The binding surface on IscX, a protein involved in FeS cluster assembly, combines a proline-containing loop near the N terminus with neighbouring helices rich in glutamate and aspartate. Among those acids sit an exposed methionine and a tyrosine. The binder covering this surface is an antibody Fv.

IscX sequence: MNHFEPPIKWSDHEDIAMALYEKFGDDFSEAKIYRIRFTELLEWVLSLPNFEGTREQSTEGHLEQIQAKWVYEWRDNQ

Starting Fv: VH: QVQLQESGPGLVKPSQTLSLTCSFSGFSLTTQLMKVGWIRQPSGKGLEWLAYITNVGIKRYNPSLKSRLTISKDTSKNQVSLKITSVTAADTAVYFCARQYSSIFDYWGQGTLVTVSS VL: DIQMTQSTSSLSASVGDRVTITCRASQRILGSLAWYQQKPGKAVKLLIYYASSLQSGVPSRFSGSGSGTDYTLTISSLQQEDFATYFCQQDLQRPYTFGQGTKLEIK

Here is the predicted structure of the unmutated complex.
């Protein structure tokens, strides 16, 4: 693991979505992704390796974009 | 200084394979979050996204062209390549490579013209 | 695919004018929109990302706004170097798609 890689920030929506897709895989389908409460999604993003955003920096806009991009990531891998 | 430069054949005959190379400096495609993508612009027309490749080798293609596109990288040479098979006059365009950070193309090459003509 | 429409293909203006360029998406894009500047023979430049965020090194006279399907790029006081073609791009979903461009010309 390389400590010198740039951190993932709240604005990195597509990269966050790719990380979530990798973690949860194909079984976490589009329907499940849309049912996630934003309070859960927030905690999962904060727990990603190399994520350096804070809870206070989160917004509904960030979470909406991440959720949408995660659905599109799942779709593109079917 | 982030710089990207495209190179290509200039002229390709119909039905042949178009091969393009993006050479870049000022960043490495081993860095997390970095991607290199290809965008083209036919004469007098809009921009069309073609593909990207990530630092870990994940590839994404425009679905309308996916069957004809192949993107690859040579990380040690700081190069990304694109091939387009079975070209027609519709593939005549200026081809750009660009660094992609997140989903945004923050640095572009100057473009290279490829003409498909018999 | 999400289609991006710039209804104005060409716009004439004078140095010092306030200029607005519009872009419409075929569906809501959650502010996932960028603006680019293109000049002949030059590398394309990113101006605005996430609808309203100014890219580093871009003059503050450029601004972006909008929500839902309707987005705008504004140049508050036009300079000689701003005569160029401007494209919007959605980045909500692949394939990323671009508007057809608005060419800004000297009046």
């Amino acid at each position: 693991m390389n400590h010198f890689e740039p951190p993932i920030k709240w604005s990195d929506h597509e990269d966050i979505a790719m990380a979530l897709y990798e973690k949860f895989g194909d079984d976490f389908s589009e329907a499940k992704i849309y049912r996630i409460r934003f309070t859960e999604l927030l905690e999962w993003v904060l727990s990603l390796p190399n994520f350096e955003g804070t809870r206070e920096q989160s917004t509904e806009g960030h979470l909406e974009q991440i959720q949408a991009k995660w659905v599109y990531e799942w779709r593109d891998n079917q | 200084q982030v710089q990207l430069q495209e190179s290509g054949p200039g002229l390709v005959k119909p039905s042949q394979t178009l091969s393009l190379t993006c050479s870049f400096s000022g960043f490495s495609l081993t860095t997390q979050l970095m991607k290199v993508g290809w965008i083209r612009q036919p004469s007098g027309k809009g921009l069309e996204w073609l593909a990207y490749i990530t630092n870990v080798g994940i590839k994404r293609y425009n679905p309308s062209l996916k069957s004809r596109l192949t993107i690859s990288k040579d990380t040690s040479k700081n190069q990304v390549s694109l091939k387009i098979t079975s070209v027609t006059a519709a593939d005549t365009a200026v081809y750009f490579c660009a660094r992609q950070y997140s989903s945004i193309f923050d640095y572009w090459g100057q473009g290279t013209l490829v003409t498909v003509s018999s | 695919d999400i289609q991006m429409t710039q209804s104005t293909s060409s716009l004439s203006a004078s140095v010092g004018d306030r200029v607005t360029i519009t872009c419409r998406a075929s569906q809501r894009i959650l502010g996932s929109l960028a603006w680019y500047q293109q000049k002949p023979g030059k590398a394309v430049k990113l101006l605005i990302y996430y609808a309203s965020s100014l890219q580093s090194g871009v003059p503050s006279r450029f601004s972006g706004s909008g929500s839902g399907t309707d987005y705008t790029l504004t140049i508050s006081s036009l300079q000689q170097e701003d005569f160029a073609t401007y494209f919007c791009q959605q980045d909500l979903q692949r394939p990323y798609t671009f508007g057809q461009g608005t060419k800004l010309e000297i009046k």

Every structure and binding outcome here comes from computation, not measurement. Numbering is sequential along each chain; binder residues carry VH or VL, and unprefixed residues belong to IscX. Each mutant is built on, and compared with, the best design so far, the incumbent.

The first mutant combines VH V36I, VH I58R and VH R60K. At the start, VH V36 has no lasting contact, VH I58 rests against M18, and VH R60 pairs with E73. Upon substitution, the complex is predicted to form more readily, and this mutant becomes the incumbent. VH R58 still lies against M18 and adds a salt bridge to E22, while VH K60 reaches both E73 and D76. VH I36 stays off the target. Better charge pairing is a plausible reason, though no single substitution can claim the gain.

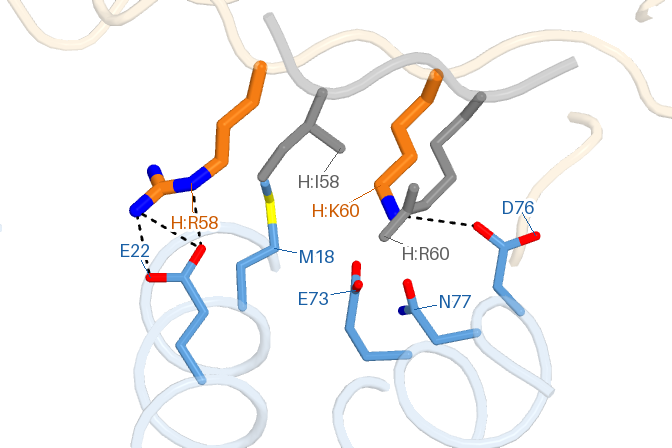
VH R60K and VH I58R near M18, E22, E73 and D76, with old side chains gray, new ones orange and target residues blue. Here and below, any dashes link polar atoms that lie close in one sampled model; the text goes by what most predictions agree on, which may be fewer bonds.

Next come VH Q32F and VL R94H. The glutamine only grazes P6, whereas the arginine forms salt bridges with E14, E73 and D76. Relative to the incumbent, the pair greatly weakens the predicted association. No reliable pose emerges, but a shorter, mostly neutral histidine would probably struggle to hold that acidic cluster.

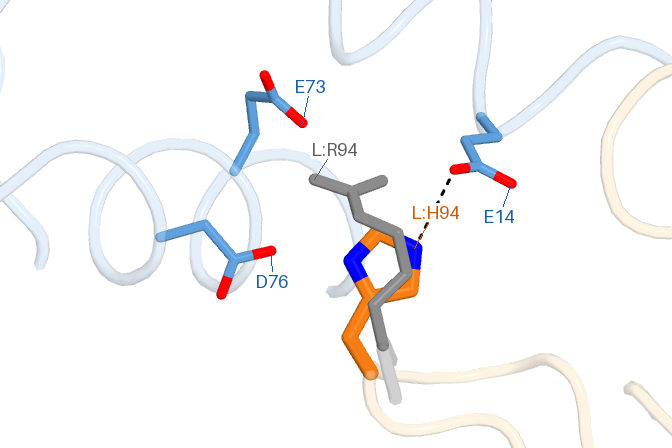
VL R94H beside E14, E73 and D76.

VH K60R with VL Y96L replaces the lysine bridging E73 and D76 and a tyrosine that hydrogen-bonds to E14. In modelled binding, this mutant is far inferior. VH R60 reaches only E73, VL L96 makes no steady contact, and VH S103 trades its bond to K69 for one to E14. Either substitution's lost polar contact could contribute.

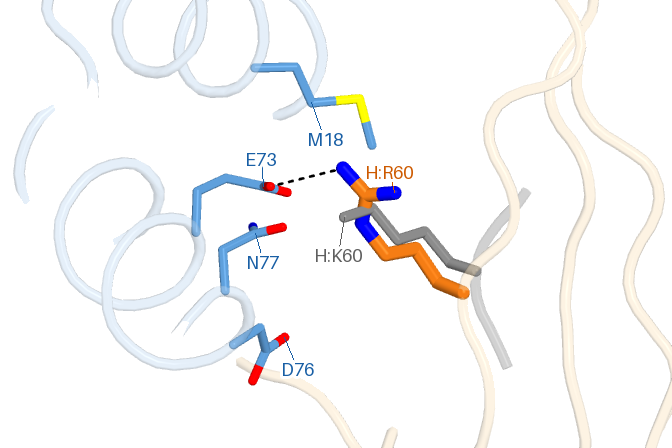
VH K60R with M18, E73, D76 and N77.

VH T31S and VL Q93R alter a threonine that brushes P6 and a glutamine that both packs against and hydrogen-bonds to Y72. Together they disfavor predicted binding. VH S31 has no steady contact. VL R93 keeps the Y72 packing without the hydrogen bond and sits near the positive R75, while VH K60 lets go of D76. Uncompensated repulsion and lost bonds may explain the drop.

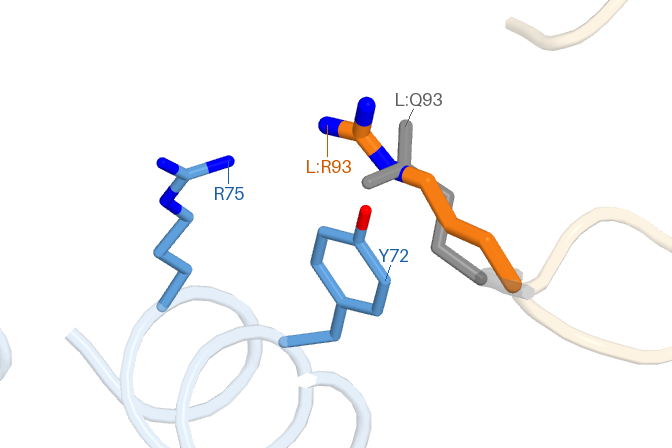
VL Q93R next to Y72 and R75.

Another mutant pairs VH Q32Y, at the glancing contact with P6, with VH S103W, where serine hydrogen-bonds to K69. With these substitutions, the complex is predicted to form much less readily. There is no trustworthy pose to inspect, although tryptophan may simply be too large for the serine's space.

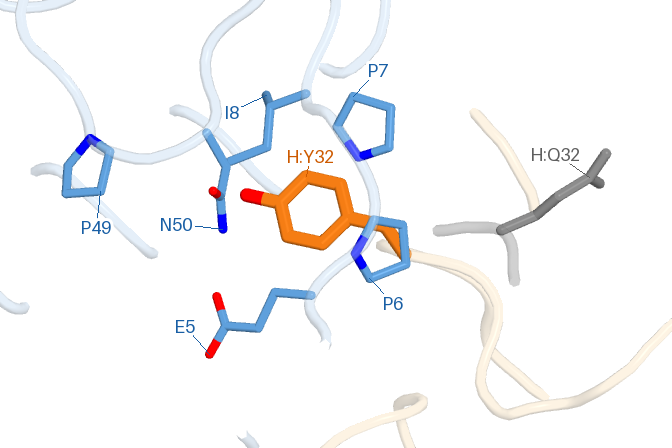
VH Q32Y, laid onto the incumbent's pose, near E5, P6, P7, I8, P49 and N50.

VH V56I and VL R94L change a valine lying against N2 and the arginine that engages E14, E73 and D76. The computed association is weaker than the incumbent's. VH I56 only skims E22, and VL L94 barely reaches D76. Leucine cannot make salt bridges, so their loss is the likeliest cause.

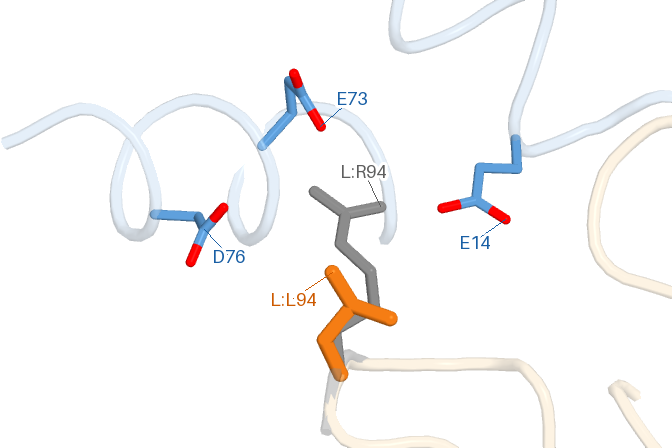
VL R94L beside E14, E73 and D76.

VL Q93R returns at the Y72 contact, now alongside VH I104Q, whose isoleucine has no steady contact with IscX. This mutant is predicted to be the superior binder, and both substitutions carry forward. VL R93 again lies against Y72 near R75, but this time it also bridges to D76, which VH K60 releases. VH Q104 stays off the target, yet its loop changes partners: VH S102 bonds to D12, while VH Y101 and VH S103 lose their bonds to D12 and K69. Since the same arginine appeared in a losing mutant, its value seems to depend on its company.

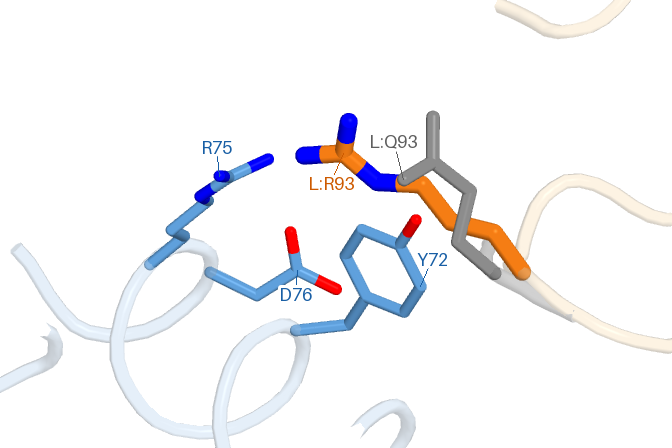
VL Q93R with Y72, R75 and D76.

VH T31E and VH G57D put acids in place of a threonine grazing P6 and P7 and a glycine with no lasting contact. Their influence on predicted binding is about neutral, so the incumbent stays. VH E31 grazes the same prolines and VH D57 finds no partner. Both positions seem peripheral, and the accompanying loss of the bridge from VL R94 to D76 has no evident cost.

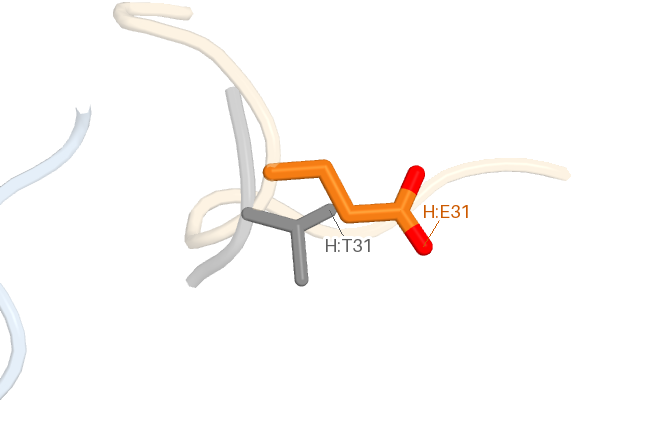
VH T31E, with no target residue close enough to draw.

VH Q32W and VH L33S change neighbours in CDR-H1, where the glutamine brushes P6 and the leucine lies against D12 and D15. Upon this double substitution, the modelled complex forms more readily, giving a new incumbent. VH W32 packs against P7 and K9. VH S33 hydrogen-bonds to D15 and makes a backbone-to-backbone bond with P7. A broad ring plausibly suits the proline and the lysine's hydrocarbon stem, while a small hydroxyl-bearing residue should suit aspartate better than leucine does.

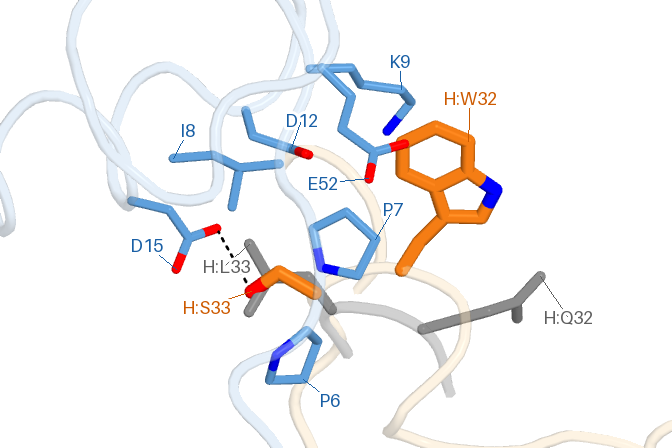
VH L33S and VH Q32W among P6, P7, K9, D12 and D15.

The following mutant carries VH T30W, VH S33A and VH Y101Q. The threonine skims F4, P6 and P7, the serine bonds to P7 and D15, and the tyrosine both bonds to and packs against K9. The predicted association is essentially unaltered, and the substitutions are not kept. VH A33 retains only the backbone bond and VH Q101 hardly meets K9, but VH W30 settles against F4 and P6, and VH W32 adds I8. New packing may offset the lost hydrogen bonds.

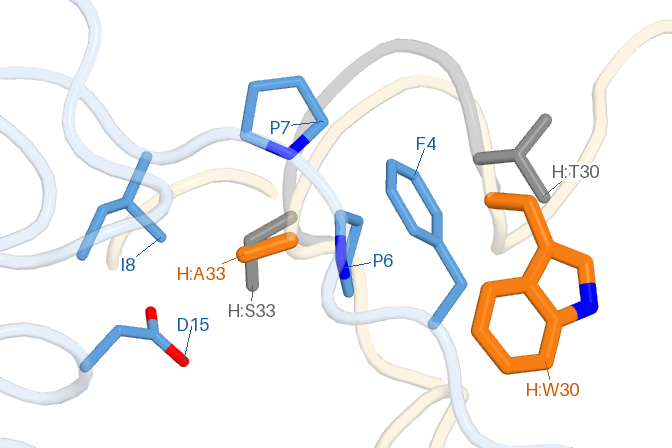
VH S33A and VH T30W with F4, P6, P7, I8 and D15.

VH Y101V and VL L30G shrink the tyrosine on K9 and a leucine whose backbone bonds to Q65. As a predicted binder, the result falls far below the incumbent. VH V101 loses K9, VL G30 merely brushes Q65, and VH S102 loses its bond to S11. Glycine has the same backbone groups as leucine, so its flexibility may be what loosens the Q65 bond.

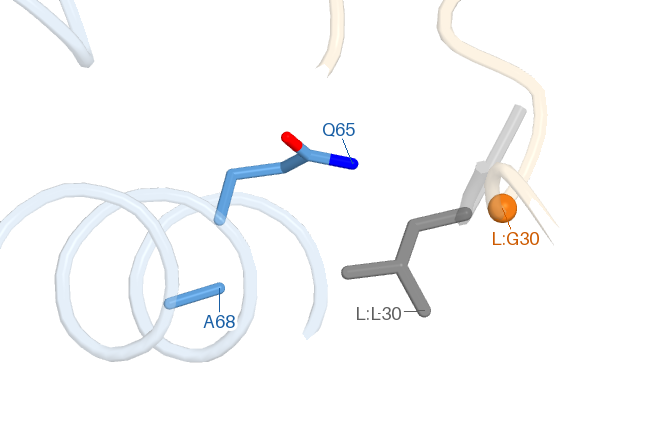
VL L30G near Q65 and A68.

VH V56Y and VL L92Y introduce rings where valine grazes F4, E5 and P6 and leucine nestles against K69 and Y72. The pair strongly disfavors computed binding. The pose shifts, leaving VL Y92 against A68 and VH Y56 without steady contact, while VH S33 loses its bonds to P7 and D15. The extra bulk probably pushes the Fv out of register.

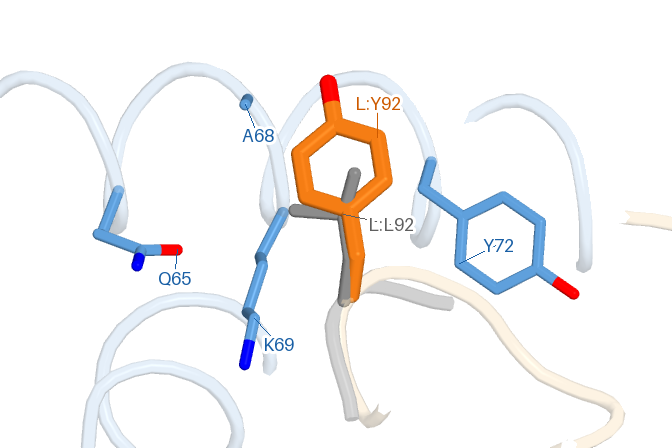
VL L92Y with Q65, A68, K69 and Y72.

VH R58K, VL R93K and VL R94Y replace three arginines: the first on M18 and E22, the second on Y72 and D76, and the third on E14, E73 and D76. Afterwards, the complex is expected to form far less readily. No dependable pose is available. The lysines preserve charge, which makes the tyrosine the leading suspect, though their shorter reach could matter too.

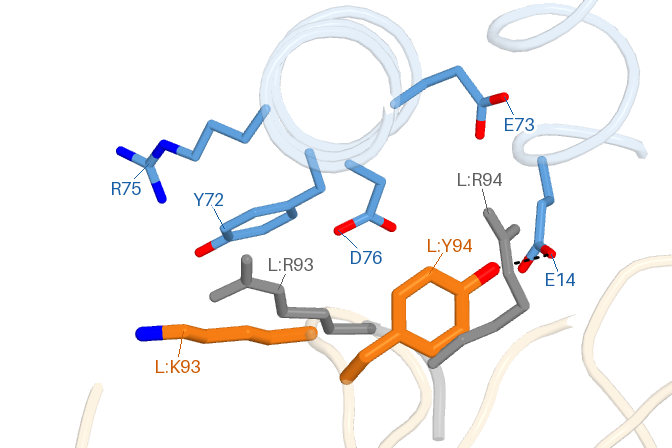
VL R94Y and VL R93K with E14, Y72, E73, R75 and D76.

VH W32I and VH V56T swap out the tryptophan on P7 and K9 and the valine skimming F4, E5 and P6. Relative to the incumbent, they weaken the predicted association. VH I32 only brushes P6 and P7, and VH T56 only E5. Losing the ring's broad contact is the likely cost.

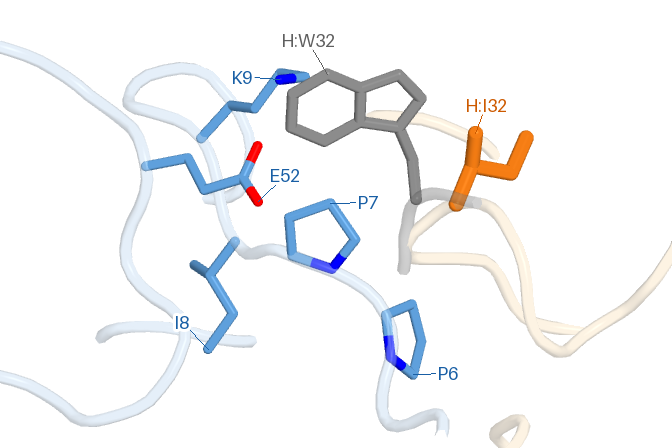
VH W32I near P6, P7, I8, K9 and E52.

VH W32Y, VL L92F and VL Y96K change that same tryptophan, the leucine on K69 and Y72, and the tyrosine bonded to E14. In predicted binding, this mutant is far inferior. VH Y32 just grazes P6, and VL F92 lies against A68 and Y72. VL K96 gains a salt bridge to E14, but the acidic VL D91 now sits near E14 too, while pairing with K69. Lost packing and repulsion may outweigh the new bridges.

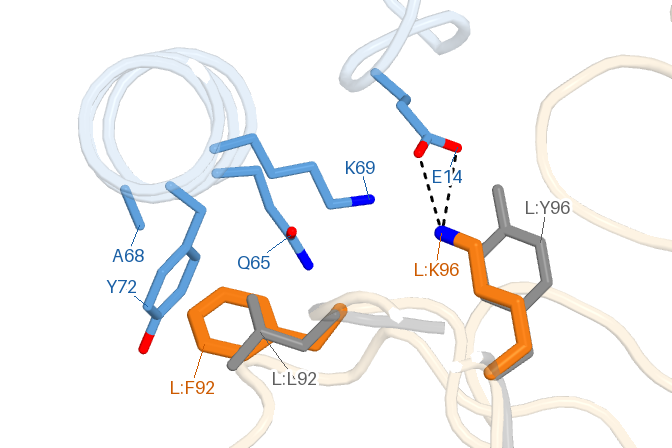
VL L92F and VL Y96K with E14, Q65, A68, K69 and Y72.

The best design overall is therefore the incumbent established by VH Q32W and VH L33S. It also carries VH V36I, VH I58R, VH R60K, VH I104Q and VL Q93R. It is predicted to bind far better than the starting Fv, through a confidently modelled interface.

Final Fv: VH: QVQLQESGPGLVKPSQTLSLTCSFSGFSLTTWSMKIGWIRQPSGKGLEWLAYITNVGRKKYNPSLKSRLTISKDTSKNQVSLKITSVTAADTAVYFCARQYSSQFDYWGQGTLVTVSS VL: DIQMTQSTSSLSASVGDRVTITCRASQRILGSLAWYQQKPGKAVKLLIYYASSLQSGVPSRFSGSGSGTDYTLTISSLQQEDFATYFCQQDLRRPYTFGQGTKLEIK

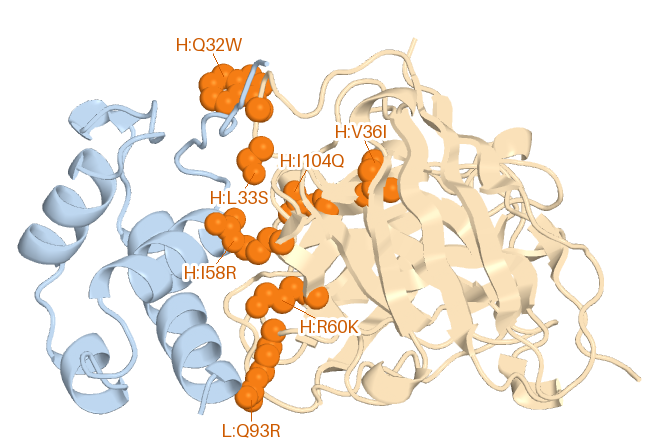
The final complex, with IscX pale blue, the Fv pale orange and side chains that differ from the start as orange spheres.

On the acidic helices, the predictions favor long, positive side chains: VL R94 on E14, E73 and D76, VH R58 across M18 to E22, VH K60 on E73, and the untested VH K35 on D15. VL R93 appears to fit when it reaches D76. On the N-terminal loop, they favor large aromatics, VH W32 and VH Y101, against P7 and K9, with a small residue at VH 33 that lets the backbones meet. VL Y96 on E14, VL L30 on Q65 and VL L92 on K69 and Y72 round out the interface.

The predictions argue against replacing VL R94 with a neutral residue, shrinking VH W32, or putting bulky rings at VL 92 or VH 103, and an extra salt bridge alone is no guarantee of a gain. Because every mutant changes several residues, each of these preferences remains an inference.